# Residue replacements in a minibinder against a bacterial DUF4276 family protein

The surface that the binder covered on this bacterial DUF4276 family protein included a strand bearing a tryptophan, a loop with histidine and proline, a neighbouring pair of tyrosines and a helical patch rich in charged residues. The binder, 65 residues long, laid two helices across it. All structures and binding changes described here were computed with a model, and none was measured.

Target sequence: MKQLRYTLLSDGSSDNAALLPILTWLLRENGVTTAIEALWAELRHLPTPPRSLPQRIRTGLHYYPCDLLFVHRDAEKQPYSTRKAEVERAIESVARGSVIPPAVCVIPVRMQEAWLLIDEEAIRSAAGNPNGKQPLSLPPISRLEDLPDPKRELHELMCEASGLSGRRRKRSQVRSLTRRVAGFIMDFAPLRRLSAFNALETDLSETVLKHGWGDNRL

Starting binder sequence: DMYDEVLELMKEASEALHKVAKELGMSEEEYAEIMRELPRAIQRLYQQYQQEEVQRQRRRRRGGR

Backbone model:
């Protein structure tokens, strides 16, 4: 295999591209050494964007054909297992009617932003203040899956990291920068302590092995 | 934000291409080929832009500039 192409399909909110650095890192960590082409299924520009998850899967694969599909949904207020079962049912529904590539579920507990709260320096860099000295109060890793609102936590840390004066800095100006954080993180290994991330790595590792995408000399 | 600007351009381009495709009697497969290539090119440029920004920030943090 000269190249592995993957497509990320998410719920259509902005920031889904933030998962691409994480997923590429995880593929590398699980033995993929070939070139990786990472795309996300941007469907919002289509004349009639699909609404249901099975339709979104079909449409996403039609315009973004790939060797590996990641289907992402934040668990939000649902239990992880409930959300994963929902995504699995949608995948199975499409697979009954057509041949699809291997698919892996990506189900962060609460929100994907919890996976970005691991690197103080990355947050400073994303906020445009890489040399800032103010300490940031990141939540401990053990609490990340218990945070009620990881998106709000990240936004507040970004505001603090920006180093702007204690005045009136508009929170909306910082919000657009939060999608950059994943690109500044070099090492996602701390996330292996999170149950949802560990489950993702387990499923991905099994998929890589099953399809022979790894660099193991078999 | 650069990605929001890119998305707006993609929406405008998609609308214009859709109108032209209808006027030319373009097949659905011909239209789909275009709609596969344009968003991919845009995403490649966006990812290059992000990588360049990361490298620039790393030089500022490590190089002491």

Each variant was built from the incumbent, the best design up to that point, and compared with it. Replacements always refer to the binder.

## Arg40Tyr and Arg58Lys

Together, Arg40Tyr and Arg58Lys were predicted to impair binding. In the second helix, Arg40 had rested on target Leu39 and Pro65, close to the like charge of Arg5. Tyrosine removed that repulsion and exchanged Pro65 for Tyr64, while the shorter Lys58 nearly lost hold of target Met186. Either shift in packing could have been responsible, and neither replacement was kept.

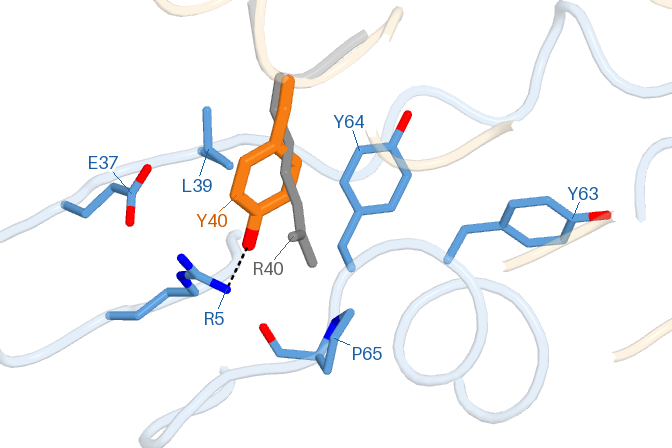
Arg40Tyr near target Arg5, Leu39, Tyr64 and Pro65, with the old side chain gray, the new one orange and target residues blue. Here and below, any dashes link polar atoms that lie close in one sampled model; only those that persist from model to model count as bonds in the text.

## Leu7Ala

Leu7Ala gave a predicted loss. Leucine, in the first helix, had packed against target Glu42 and Arg44, which alanine scarcely reached. Binder Tyr3 and Tyr46 also lost contacts with target Trp40. Charged side chains have nonpolar stems, and a methyl group was probably too small to cover them.

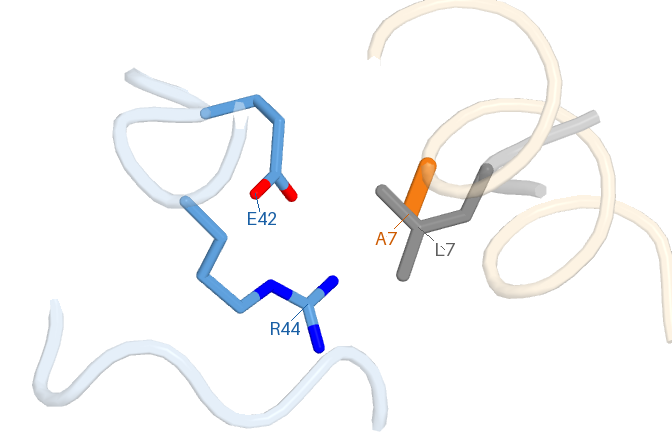
Leu7Ala beside target Glu42 and Arg44.

## Ala32Arg

With Ala32Arg, the modelled interaction got weaker. Alanine, early in the second helix, had grazed target His62 and Tyr63, and arginine grazed only His62. The long, charged side chain gained nothing, although so small a contact change did not fully explain the loss.

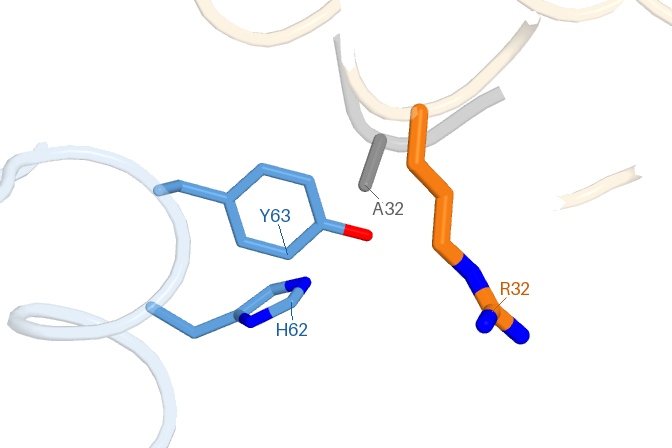
Ala32Arg beside target His62 and Tyr63.

## Arg36Lys and Glu53Lys

Predicted binding was reduced by Arg36Lys with Glu53Lys. In the second helix, Arg36 had hydrogen-bonded to the backbone of target His62 and lain against Tyr63 and Pro65. Lysine preserved the charge but lost the hydrogen bond and the Pro65 contact. Farther along, Lys53 put a positive charge near target Arg180. Both changes looked unfavorable, but their effects could not be separated.

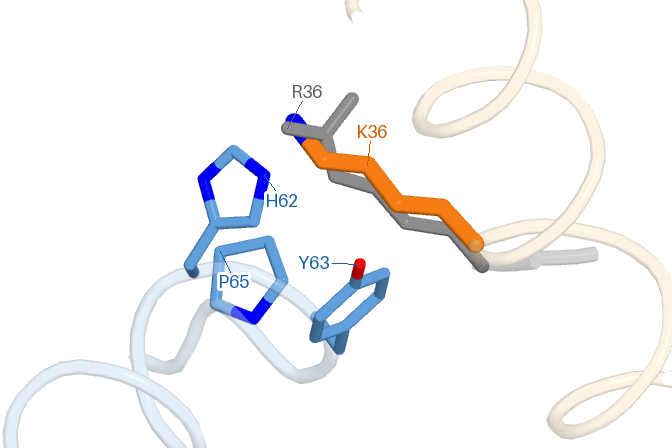
Arg36Lys among target His62, Tyr63 and Pro65.

## Arg60His and Arg65Gln

The pair Arg60His and Arg65Gln left predicted binding essentially unchanged. Position 60, late in the second helix, only brushed target Asn131 with either side chain, and terminal position 65 never held a stable contact. Such peripheral sites apparently had little to lose, and the incumbent stayed.

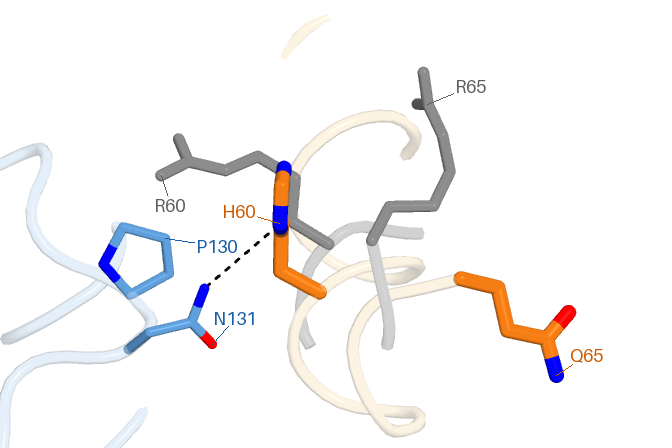
The Arg60His and Arg65Gln variant near target Pro130 and Asn131.

## Tyr31Phe

Tyr31Phe made no clear difference to predicted binding. Tyrosine, in the second helix, had lightly touched target Tyr63, whereas phenylalanine settled against Pro47. The hydroxyl therefore seemed dispensable, but removing it offered no advantage, and tyrosine remained.

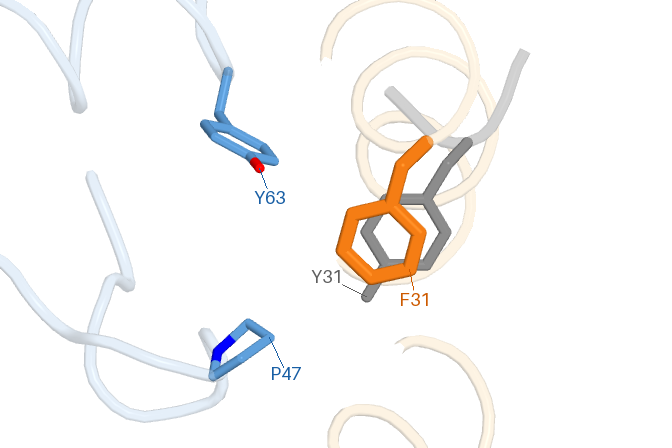
Tyr31Phe near target Pro47 and Tyr63.

## Leu7Met and Glu53Pro

A predicted loss followed Leu7Met with Glu53Pro. Methionine maintained leucine's packing on target Glu42 and Arg44, while Pro53 gave up faint contacts with Arg180 and Phe184. Elsewhere, binder Ser14, His18 and Met35 lost packing. Proline lacks the amide hydrogen needed within a helix and may have distorted the second one, though methionine could also have contributed.

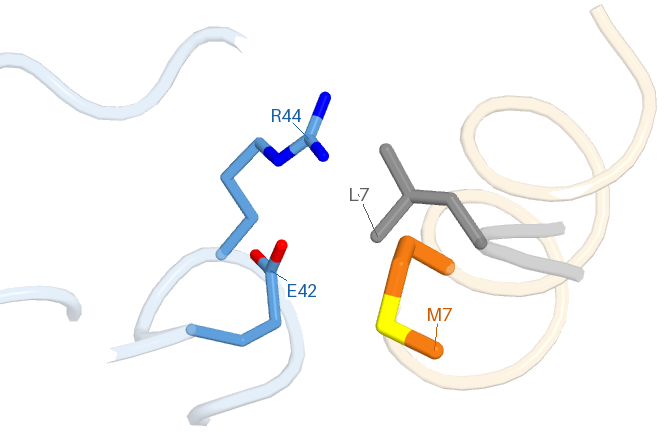
Leu7Met beside target Glu42 and Arg44.

## Leu7Pro

Leu7Pro produced a large predicted loss. Where leucine had packed on target Glu42 and Arg44, no contacts could be assigned, because the model no longer placed the binder reliably. Proline probably disrupted the first helix as well as removing leucine's nonpolar reach.

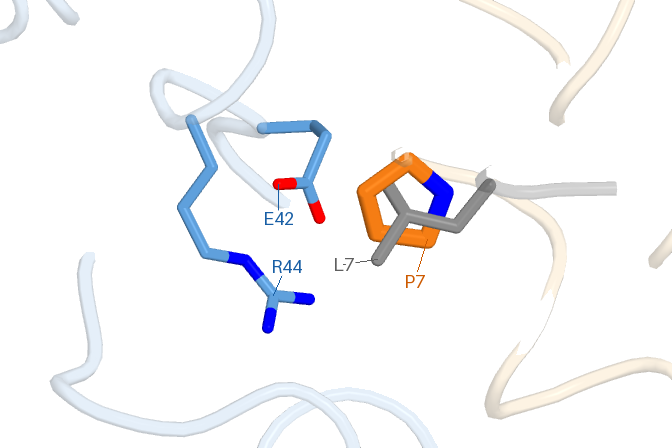
Leu7Pro, with target Glu42 and Arg44.

## His18Asn

His18Asn was predicted to improve binding. Histidine, in the first helix, had packed on target Pro47, which asparagine hardly touched. Binder Tyr31 now packed on both Pro47 and Tyr63, suggesting that the smaller residue made room for it. Binder Tyr3 gained packing on target Arg179 and lost its hydrogen bonds to Trp40 and Glu42, so those bonds appeared dispensable. This variant became the incumbent.

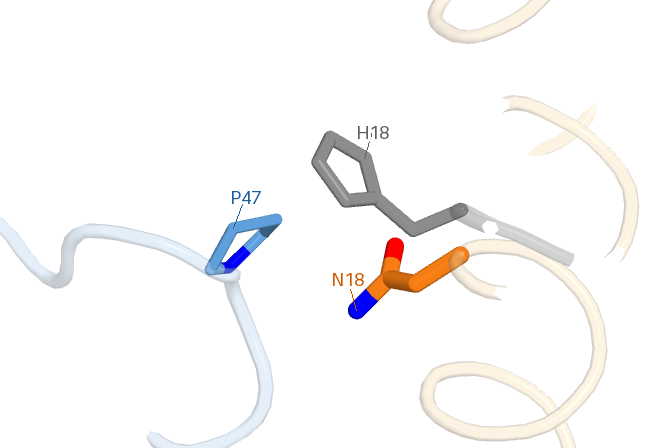
His18Asn beside target Pro47.

## Leu7Gln and Arg36His

The modelled interaction weakened when Leu7Gln was combined with Arg36His. Glutamine traded leucine's packing for hydrogen bonds to target Glu42, Arg44 and His45. His36 stayed against target Tyr63 and Pro65 but lacked arginine's bond to the His62 backbone. New hydrogen bonds must repay the cost of shedding water, and these evidently did not offset the pair's losses. The His18Asn design stood.

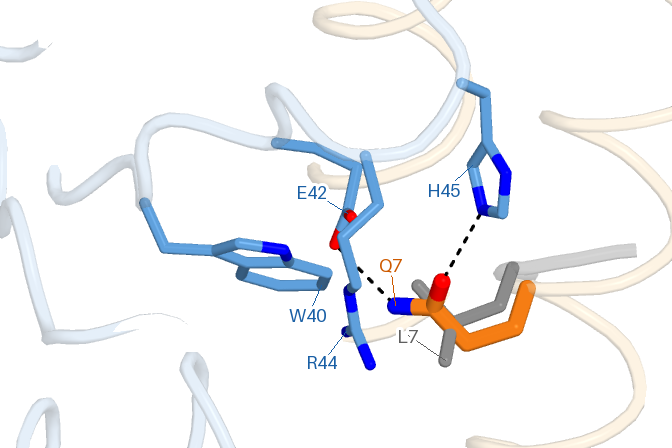
Leu7Gln among target Trp40, Glu42, Arg44 and His45.

## Ser14Thr

Ser14Thr brought a predicted gain. Serine, in the first helix, had packed on target His45 and hydrogen-bonded to its backbone, whereas threonine made only light contact. Binder Ala32 also lost its packing on target His62. Threonine adds a methyl group while retaining a hydroxyl, but the contacts did not explain the improvement. It joined Asn18 in the new incumbent.

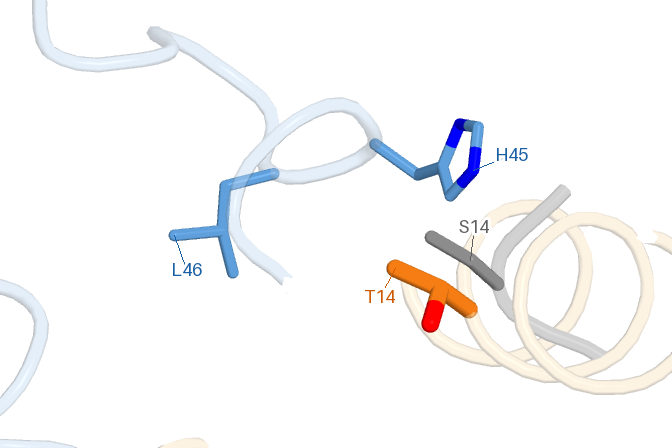
Ser14Thr near target His45 and Leu46.

## Tyr3Leu and Arg36Leu

Predicted binding fell sharply with Tyr3Leu and Arg36Leu. At the start of the first helix, Tyr3 had packed against target Ala17, Trp40 and Arg179, but leucine rested only on Arg180. Leu36 retained target Tyr63 while losing His62 and Pro65, and the salt bridge from binder Asp1 to target Arg179 disappeared. Leucine offers neither a broad ring nor hydrogen-bond donors in its side chain, so both sites may have suffered.

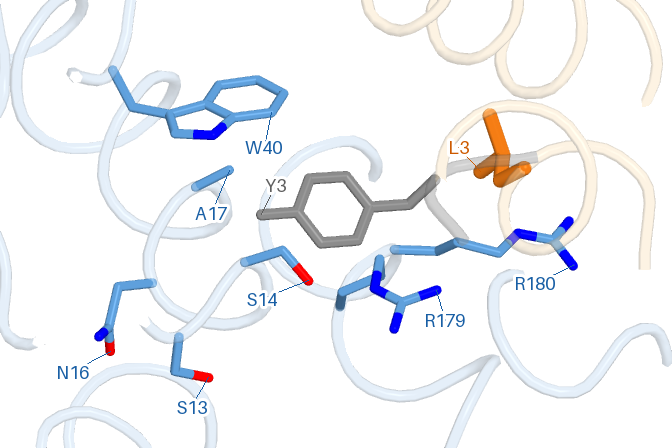
Tyr3Leu near target Ala17, Trp40, Arg179 and Arg180.

## Met10Gln and Gln47His

Met10Gln together with Gln47His strengthened the modelled interaction. In the first helix, Met10 had packed on target Glu42, and glutamine instead hydrogen-bonded to Tyr64. In the second, His47 preserved glutamine's bond to the backbone of target Ala38. Binder Leu7 also gained packing on target Trp40, and Asn18 bonded to the backbone of target His45. An amide paired with a tyrosine hydroxyl was a plausible benefit, but neither replacement was tested alone. Both were carried forward.

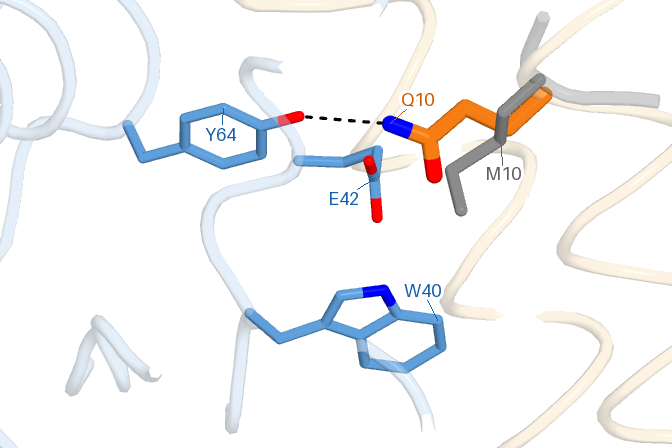
Met10Gln among target Trp40, Glu42 and Tyr64.

## Glu53Tyr

Predicted binding stayed about level with Glu53Tyr. Glutamate had only skimmed target Phe184, while tyrosine packed against it and hydrogen-bonded to Arg180. These chemically reasonable contacts apparently added little, and the incumbent was retained.

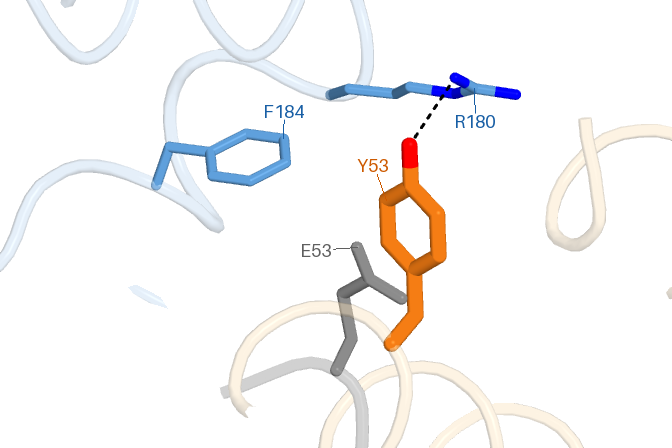
Glu53Tyr beside target Arg180 and Phe184.

## Glu37Ala and Glu53Tyr

Combining Glu37Ala with Glu53Tyr had no appreciable effect on predicted binding. Binder position 37, in the second helix, made no lasting target contact before or after. Tyr53 again engaged target Arg180 and Phe184. Since tyrosine alone had been neutral, alanine seemed neutral too, and neither was adopted.

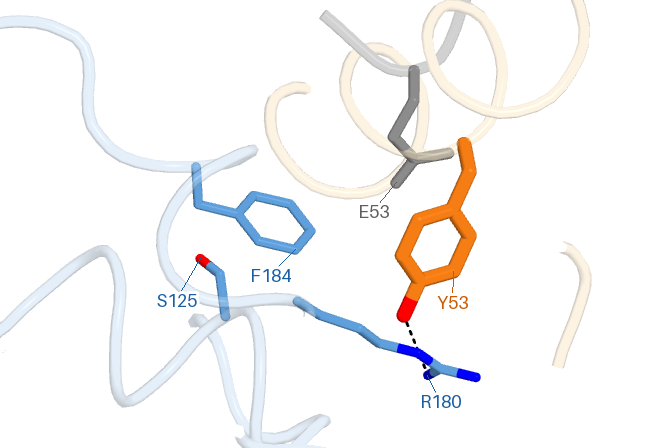
Glu53Tyr near target Ser125, Arg180 and Phe184.

## Arg36Glu

Arg36Glu was predicted to impair binding. Arginine had been hydrogen-bonding to both the backbone and side chain of target His62. Glutamate formed a salt bridge with target Arg5 and kept the Pro65 contact, but lost His62 and Tyr63. Every replacement tried here had lost hydrogen bonding to His62, and this one, tested alone, supported the inference that arginine's long reach and guanidinium donors mattered.

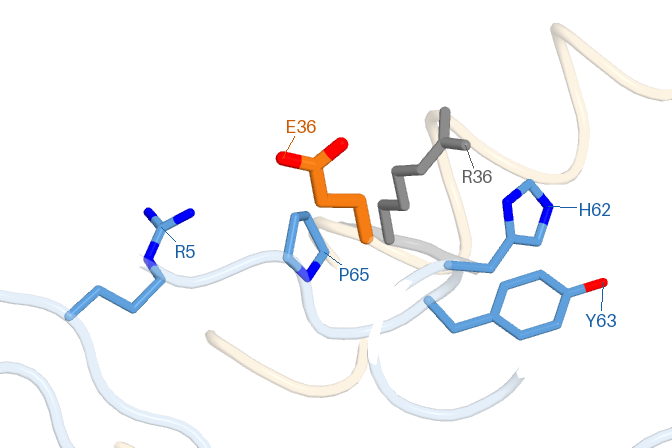
Arg36Glu among target Arg5, His62, Tyr63 and Pro65.

## The resulting design

The best design carried Met10Gln, Ser14Thr, His18Asn and Gln47His. It showed a large predicted gain over the starting binder, and its interface was modelled with confidence.

Final binder sequence: DMYDEVLELQKEATEALNKVAKELGMSEEEYAEIMRELPRAIQRLYHQYQQEEVQRQRRRRRGGR

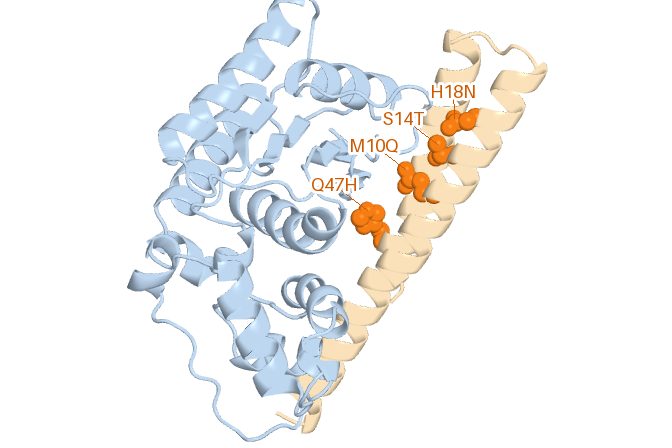
The whole final complex, with the target pale blue, the binder pale orange and side chains that differ from the start as orange spheres.

## What this target wants from a binder

The predictions favored arginine at binder position 36, bonding to target His62 and lying across Tyr63 and Pro65. They also favored a sizeable nonpolar residue at 7, where leucine ended up against target Trp40, as did binder Tyr3, Val6 and Tyr46. Support for an aromatic ring at 3 came only from a paired replacement. Binder Asp1 and Asp4 formed salt bridges with target Arg179, though neither was varied.

Along the target's His45 to Pro47 loop, the model preferred compact polar residues, threonine at 14 and asparagine at 18. It favored glutamine at 10, facing target Tyr64, and histidine at 47, facing the Ala38 backbone, as a pair.

The predictions argued against proline within the helices, alanine at 7, arginine at 32 and giving up Arg36. The replacements at 37, 60 and 65, like tyrosine at 53, made little difference, a reminder that added contacts alone did not ensure stronger predicted binding.